The starting design is a 70-residue minibinder that lays its second helix across a mostly helical surface of its target, an isomerase from Streptomycetaceae. All structures here, and every gain or loss in binding, come from computation and have not been checked by experiment.

Target sequence: MPHITVDYSDVLADTFDRRGFGRALHPLIAQTVEGTPHTCKTQFRRADECVIADGESDIAMVHVQVALLSGRTPEIKEGLSRAVLQLLRSYVGTAPGRALHTSVDVTDLDRGCYSSHTEGPAEPEPRTVGA

Starting design: LEELKKLYADLSALLARMEEIMAKYPSGEYAEKVKEMYRAVVFINTLLIIKIYKLEIKQREENGEDHHKN

Predicted structure:
């Protein structure tokens, strides 16, 4: 049930293959958490305005947060963060004439505080479908 | 275990060299192929490091639990 958010500078909107990244990201995370890719959810959020460093430089950014249910070792999480960053860099590409800052953070969700529900398309008599 | 660690190190070195190539040749047909290969190697290397960590933990449990504390 991993949740991923990707914040990216609007200047990257035409060059960052977000769908490609998300589709490659989910199998990568799933093998780490010994789950399936269909449980991963990635949201892309376009930043209309960024202030980075001194605010005068032409710097683009992408920041990825990966939230996992708690219980993995620091070594596994560190390895995942490095792999996600490598994958991200291959999908963001290069921006000639523009600096690019990319970062990944892997965090834990408290198992006791996490709840979710999946509901299918409406049926003649709606039913709750668990995930 | 040592064979998997060697493979991981070799693939990590390959990734580093591919990053140099992608930086030098960032666009075009060749660049897209290199990116595809890079992504595949990242995926494989992630499988390897996870497997290596699990085997190391298992090895420590089998070898060290009763013999070391003095």
């Amino acid at each position: 049930m991993p949740h991923i958010t990707v914040d990216y500078s609007d200047v990257l909107a035409d060059t960052f293959d977000r769908r490609g990244f998300g589709r490659a990201l989910h199998p990568l995370i799933a093998q780490t958490v010994e789950g399936t890719p269909h449980t991963c959810k990635t949201q892309f959020r376009r930043a209309d305005e960024c202030v980075i460093a001194d605010g005068e430089s032409d710097i683009a950014m992408v920041h990825v947060q990966v939230a996992l249910l708690s219980g993995r070792t620091p070594e596994i999480k560190e390895g995942l963060s490095r792999a996600v960053l490598q994958l991200l860099r291959s999908y963001v590409g290069t921006a000639p004439g523009r600096a690019l800052h990319t970062s990944v953070d892997v965090t834990d969700l408290d198992r006791g505080c996490y709840s979710s529900h999946t509901e299918g398309p409406a049926e003649p008599e709606p039913r709750t479908v668990g995930a | 275990l040592e064979e998997l660690k060697k493979l991981y190190a070799d693939l990590s070195a390959l990734l580093a060299r591919m990053e140099e190539i992608m930086a030098k040749y960032p666009s075009g047909e060749y660049a897209e192929k290199v990116k595809e290969m890079y992504r595949a190697v990242v995926f494989i290397n992630t499988l390897l490091i996870i497997k290596i960590y699990k085997l190391e933990i298992k090895q420590r449990e089998e070898n060290g639990e009763d013999h070391h504390k003095n």

In the middle of the binder's second helix, Val42, Phe43, Thr46, Leu47 and Ile50 cover a patch formed by the target's Pro27, Leu28, Gln31, Thr32, Ala83 and Gln86. Toward one end, binder Tyr38 and Arg39 gather around target Ser90. Toward the other, binder Tyr53 rests on target Glu75 and Ile76, and binder Lys54 pairs with target Glu34. The binder's first helix adds a salt bridge from Glu19 to target Arg89. This design is the first running best.

What happens on mutating proline 26 to asparagine, in the loop between the binder's helices?

Result: Predicted binding is unchanged, and the mutation is not kept. Either residue only grazes target Thr94. Binder Tyr53 picks up a contact with target Thr73, without evident benefit.

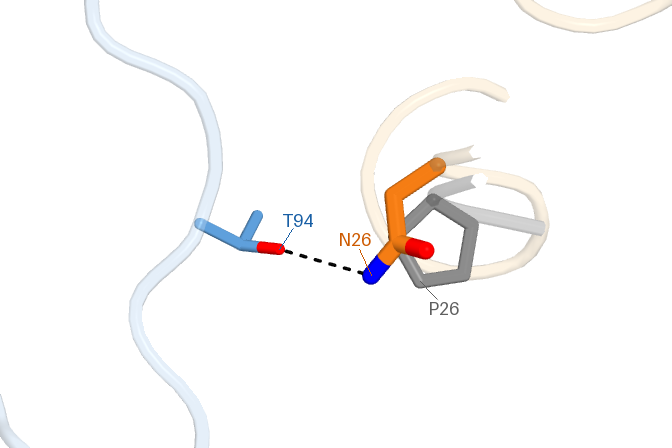
Proline 26 to asparagine near target Thr94, with the old side chain in gray, the new one in orange and the target in blue. These views use one predicted model apiece and draw its polar contacts as dashes; the description keeps to bonds found in a majority of the models.

How does the design fare with valine 42 to lysine, in the second helix?

Result: It is predicted to bind far worse and is set aside. The valine sits against target Ala83 and Gln86, whereas the lysine design cannot be placed reliably on the target. A long, charged side chain probably finds too little room and too little water here.

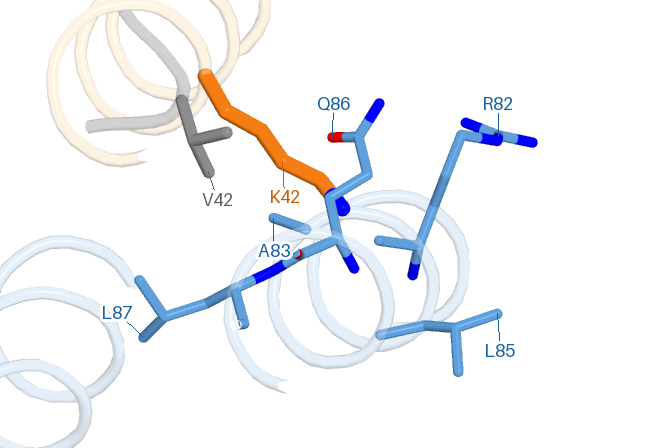
Valine 42 to lysine, overlaid on the earlier pose, with target Ala83, Gln86 and Leu87.

What does leucine 15 to lysine do in the first helix?

Result: Predicted affinity decreases sharply, so the leucine stays. It has only a glancing contact with target Gln86, yet the mutant has no dependable bound arrangement. That contact hardly explains the loss; the leucine may instead help hold the binder's helices together.

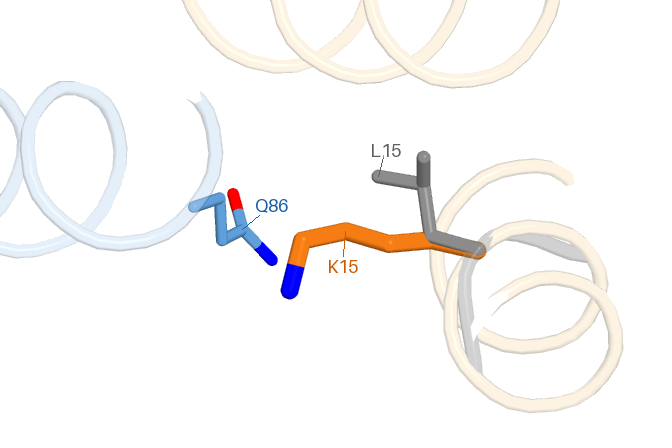
Leucine 15 to lysine, overlaid on the earlier pose, beside target Gln86.

What about glutamate 19 to histidine in the first helix, together with threonine 46 to lysine in the second?

Result: This design ranks far lower, and neither mutation is kept. The glutamate pairs with target Arg89 and the threonine lies on target Leu28 and Ala83, but with both replaced no convincing complex emerges. Burying a lysine against nonpolar residues is a plausible cause, though its effect cannot be separated from that of removing the salt bridge.

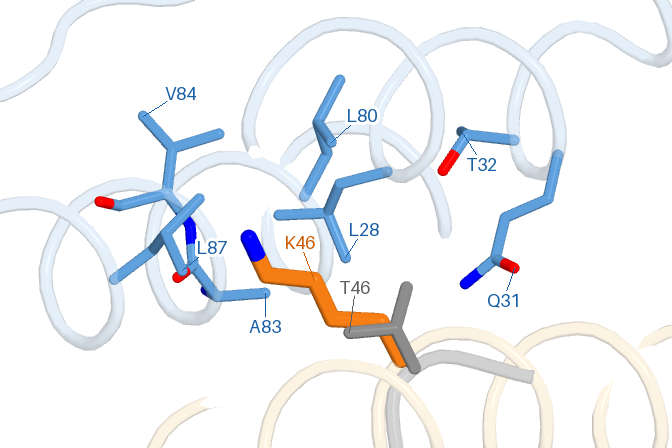
Threonine 46 to lysine, overlaid on the earlier pose, among target Leu28, Leu80, Ala83 and Leu87.

What is the effect of phenylalanine 43 to tyrosine, in the second helix?

Result: The mutation is predicted to be neutral and is not adopted. The ring still lies on target Pro27 and Leu28, and the backbone hydrogen bond with target Gln31 survives. The tyrosine adds a hydrogen bond to the backbone of target Ala24 but stops packing against Gln31, while binder Thr46 loses target Ala83. These changes may cancel.

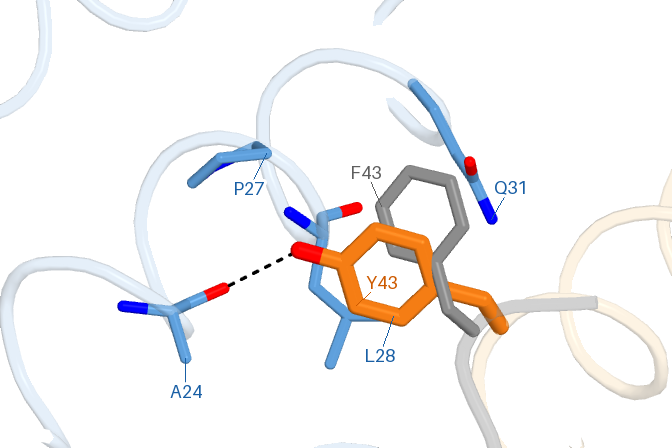
Phenylalanine 43 to tyrosine, with target Ala24, Pro27, Leu28 and Gln31.

One turn earlier, what follows from arginine 39 to methionine?

Result: Predicted binding is greatly reduced, and the arginine is retained. It lies along target Leu87, Ser90 and Tyr91 and hydrogen-bonds to both the side chain and the backbone of that serine. With methionine, the binder's placement becomes uncertain. Methionine offers length but cannot donate those bonds, which suggests that arginine's charged tip matters.

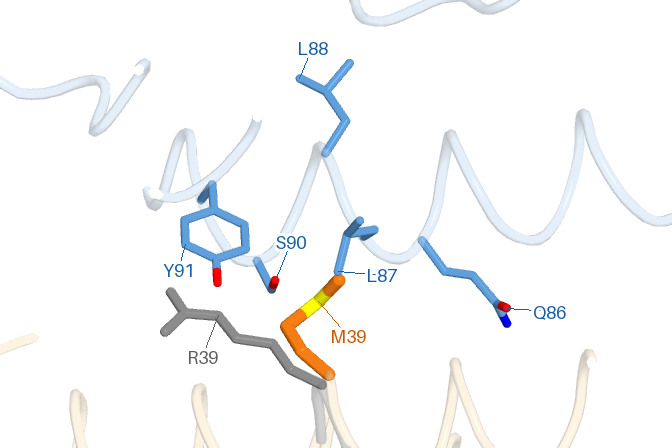
Arginine 39 to methionine, overlaid on the earlier pose, with target Leu87, Ser90 and Tyr91.

How do phenylalanine 43 to leucine and lysine 54 to asparagine act together on the second helix?

Result: The design ranks about level with the running best, which stands. The leucine keeps the backbone hydrogen bond with target Gln31 but gives up the ring's packing on target Pro27, Leu28 and Gln31. The asparagine only brushes target Glu34 and Ile76, with no salt bridge. Neither lost interaction seems essential in this setting.

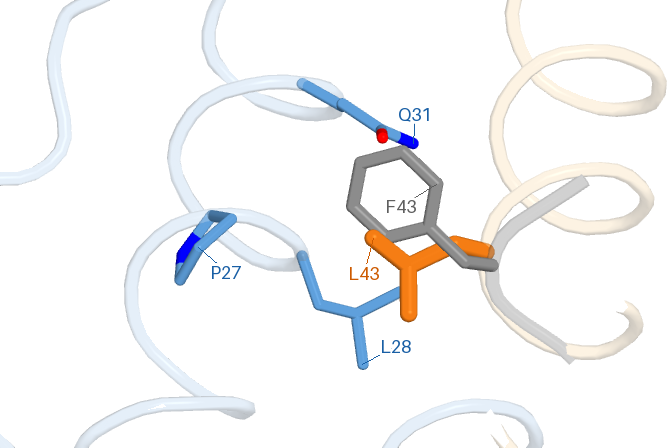
Phenylalanine 43 to leucine, with target Pro27, Leu28 and Gln31.

What comes of leucine 47 to methionine, midway along the second helix?

Result: The design is predicted to bind better and becomes the running best. Both residues lean on target Gln31, so the contacts alone do not explain the gain. Unbranched and more flexible, methionine may fit that surface more comfortably.

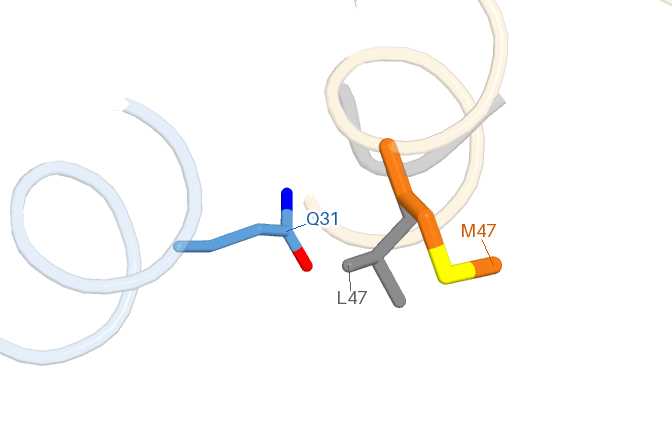
Leucine 47 to methionine, beside target Gln31.

With binder Met47 in place, what does the neighbouring mutation threonine 46 to valine do?

Result: Predicted affinity increases, and the valine is carried forward. It keeps the contacts with target Leu28 and Ala83 and adds target Gln86. Valine has nearly threonine's shape, with a methyl in place of the hydroxyl, which probably suits this largely nonpolar spot.

The binder also shifts on the target. Its Arg39 gains a salt bridge with target Asp17 while leaving target Leu87, and its Val42 now reaches target Leu87 and Ser90. Binder Glu19 parts from target Arg89, and binder Tyr38 from target Gln86. Some of the gain may come from this rearrangement.

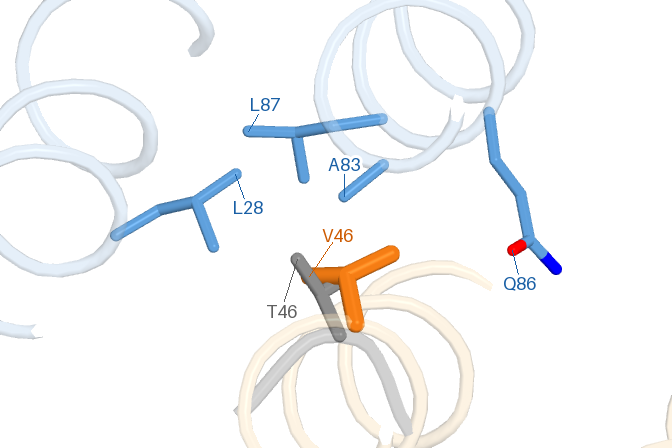
Threonine 46 to valine, with the old binder overlaid on the new pose, among target Leu28, Ala83, Gln86 and Leu87.

What if leucine 15 to isoleucine, in the first helix, accompanies tyrosine 53 to leucine, in the second?

Result: Predicted binding is improved, and both mutations join the running best. Position 15 still just skims target Gln86. The tyrosine, which by this stage rests on target Gly79, gives way to a leucine that nestles against target Glu75 and Ile76. The visible change is at position 53, but the gain belongs to the pair.

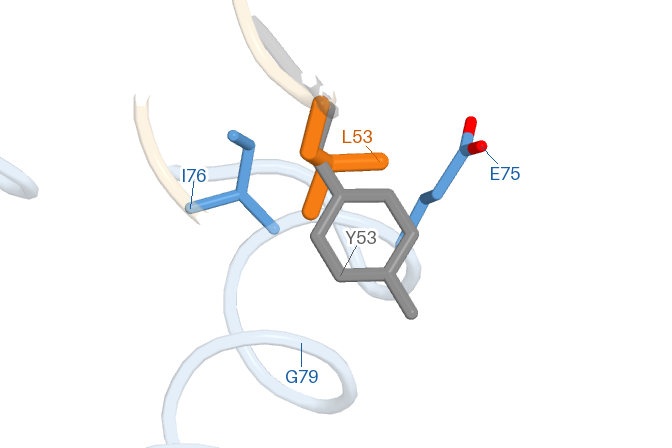
Tyrosine 53 to leucine, with target Glu75, Ile76 and Gly79.

How does the binder respond to glutamate 61 to lysine, late in the second helix?

Result: This charge reversal is predicted to be neutral and is left out. Neither side chain makes a lasting contact with the target, so the charge presumably has little to act on.

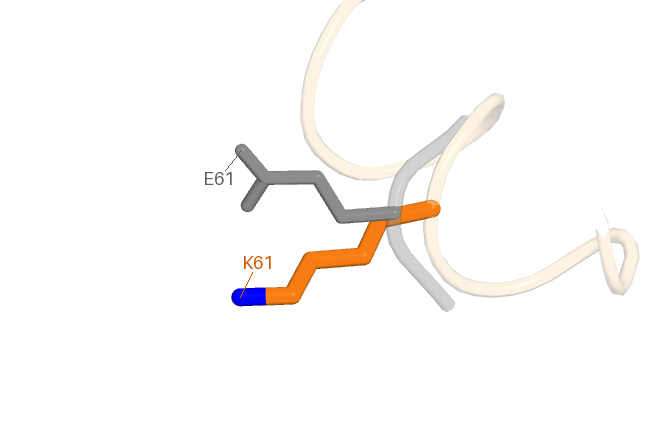
Glutamate 61 to lysine, with no target residue near enough to show.

What happens with lysine 35 to threonine plus valine 42 to leucine, both in the second helix?

Result: The pair is predicted to be strongly deleterious and is dropped. Position 35 loses its faint contact with target Ser90 and Gly93. At position 42, leucine keeps target Gln86 and Ser90 but loses target Leu87. A new hydrogen bond from binder Lys54 to the backbone of target Thr32 does not compensate. A poor fit of the larger residue at 42 is a reasonable guess, although neither mutation is tested alone.

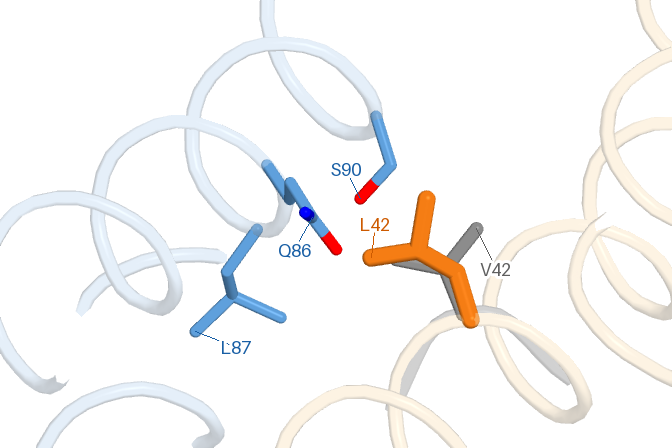
Valine 42 to leucine, with target Gln86, Leu87 and Ser90.

And what of lysine 35 to arginine, by itself?

Result: Predicted affinity stays about the same, so the lysine remains. The arginine preserves the positive charge but not the light touch on target Ser90 and Gly93, which appears to contribute little.

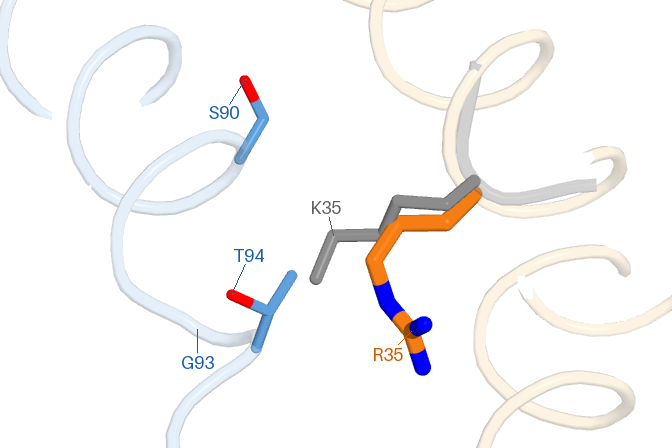
Lysine 35 to arginine, with target Ser90, Gly93 and Thr94.

Where does a design rank with phenylalanine 43 to valine and arginine 60 to valine, far apart on the second helix?

Result: It ranks lower than the running best and is not kept. The phenylalanine now lies on target Ala24 and Pro27, whereas the short valine scarcely reaches target Ala24, Leu87 and Tyr91. Replacing the arginine removes a salt bridge with target Glu75, and binder Leu53 and Ile57 lose their hold on that glutamate too. Either site, or both, could account for the decline.

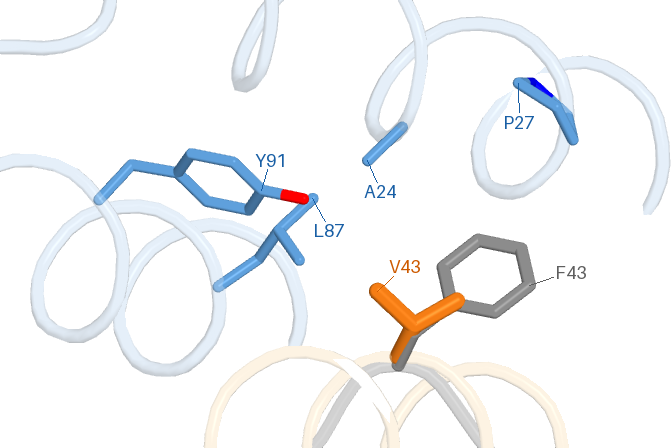
Phenylalanine 43 to valine, with target Ala24, Pro27, Leu87 and Tyr91.

What does lysine 69 to glutamate do in the binder's tail?

Result: Predicted binding is unchanged, as is the running best. Neither residue engages the target in a sustained way, consistent with a position that tolerates either charge.

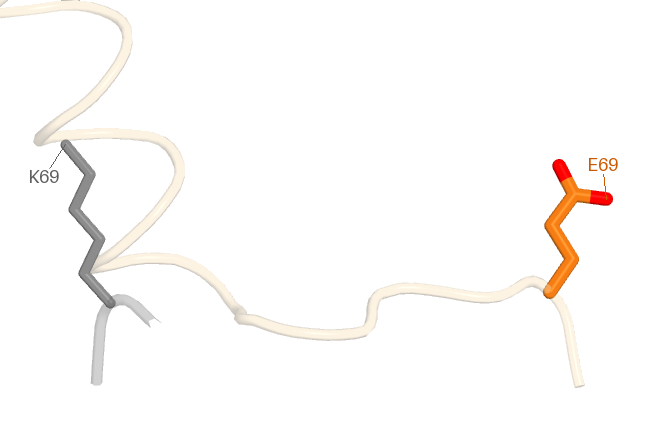
Lysine 69 to glutamate, with the old binder overlaid on the new pose and no target residue near enough to show.

Back in the middle of the second helix, how does valine 46 to leucine fare?

Result: The design is predicted to bind worse, and the valine stays. Leucine keeps target Ala83 and Gln86 but trades target Leu28 for Leu87, while binder Val42 loses target Gln86. The extra bulk may disturb the close fit between the helices.

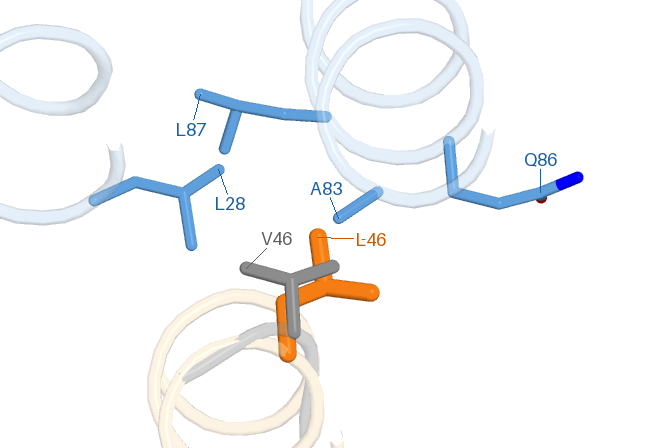
Valine 46 to leucine, with target Leu28, Ala83, Gln86 and Leu87.

What about valine 46 to isoleucine?

Result: Predicted affinity decreases, so this mutation is also passed over. Isoleucine retains target Leu28, Ala83 and Gln86 and even adds target Leu87, so no lost contact explains the outcome. Taken with the leucine design, it suggests that one more carbon is more than this site comfortably holds.

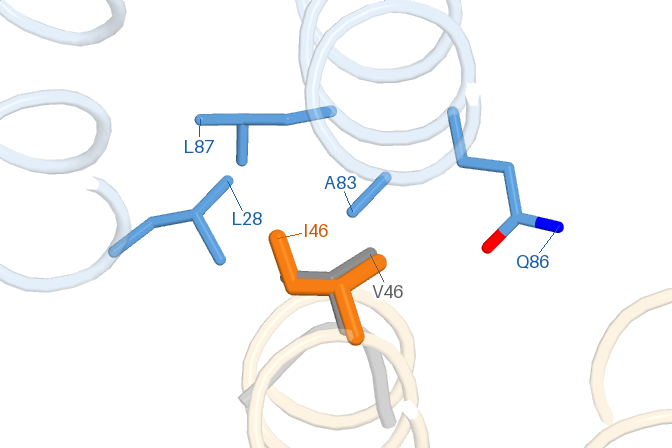
Valine 46 to isoleucine, with target Leu28, Ala83, Gln86 and Leu87.

Two turns further along, what is the effect of leucine 53 to phenylalanine?

Result: Predicted binding is reduced, and the leucine is retained. The ring leaves target Glu75 and Ile76 for target Gly79, where the tyrosine sits just before its replacement. This single mutation supports the inference that leucine suits the position better than an aromatic ring.

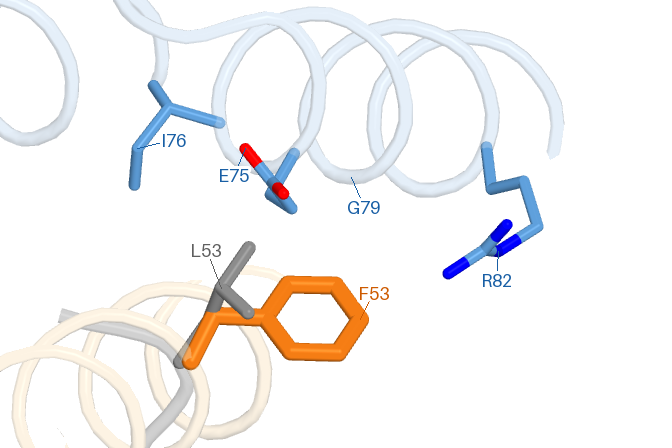
Leucine 53 to phenylalanine, with target Glu75, Ile76, Gly79 and Arg82.

What follows from lysine 35 to glycine, early in the second helix?

Result: The design ranks about the same, and the running best holds. The slight contact with target Ser90 and Gly93 disappears. Binder Arg39 also loses its salt bridge with target Asp17 and its hydrogen bond to the backbone of target Ser90. The contacts do not reveal why this costs so little.

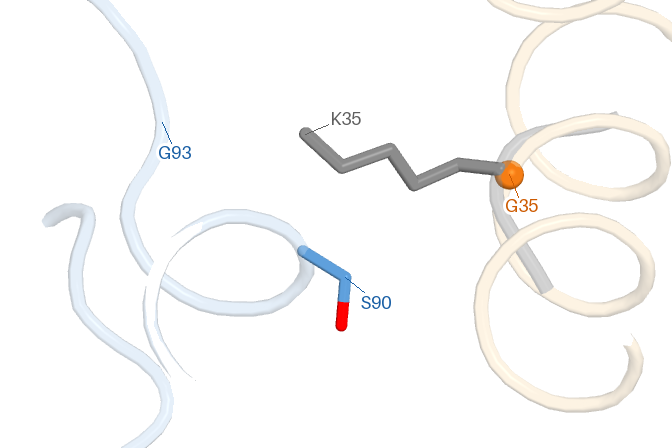
Lysine 35 to glycine, with target Ser90 and Gly93.

The best design overall carries leucine 15 to isoleucine, threonine 46 to valine, leucine 47 to methionine and tyrosine 53 to leucine. It is predicted to bind far better than the start, and its interface is modelled with confidence.

Final design: LEELKKLYADLSALIARMEEIMAKYPSGEYAEKVKEMYRAVVFINVMLIIKILKLEIKQREENGEDHHKN

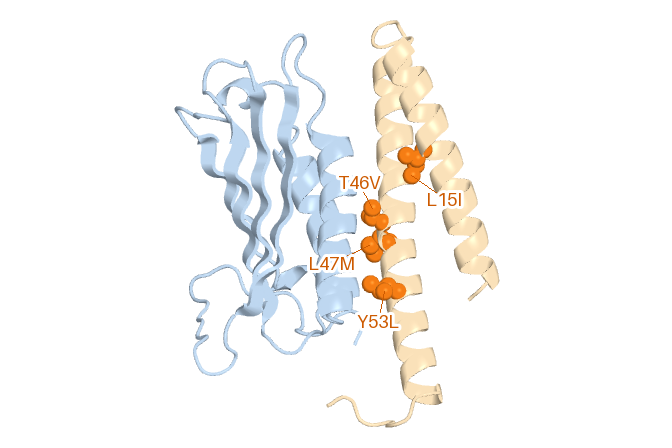
The final complex, with the target in pale blue, the binder in pale orange and the side chains that differ from the start as orange spheres.

Against this target, the predictions favor a helix with a closely fitted nonpolar centre and positive charges toward its ends. At the centre they favor valine at binder positions 42 and 46, which between them cover target Leu28, Ala83, Gln86, Leu87 and Ser90. Methionine is preferred to leucine at binder position 47, over target Pro27, Leu28 and Gln31, and binder Ile50, never varied, continues the nonpolar stripe. Leucine is favored at binder position 53, where it joins binder Ile57 against target Glu75 and Ile76. Binder position 43 appears more forgiving, accepting phenylalanine, tyrosine or leucine in the starting context, though valine there belongs to a lower-ranked pair.

Among the charged residues, the clearest predicted preference is for arginine at binder position 39, reaching target Asp17, Ser90 and Tyr91. At the other end, binder Lys54 and Arg60 pair with target Glu34 and Glu75. Each is changed only alongside another mutation, the lysine without predicted cost and the arginine in a design that ranks lower. Binder positions 26, 35, 61 and 69 tolerate the single mutations tried.

The predictions argue against lysine at binder positions 15 and 42, and probably 46, against methionine at 39 and against an aromatic ring at 53. They also discourage enlarging the valine at 46, and possibly the one at 42: in the middle of this interface, a small nonpolar side chain appears to serve better than a larger one.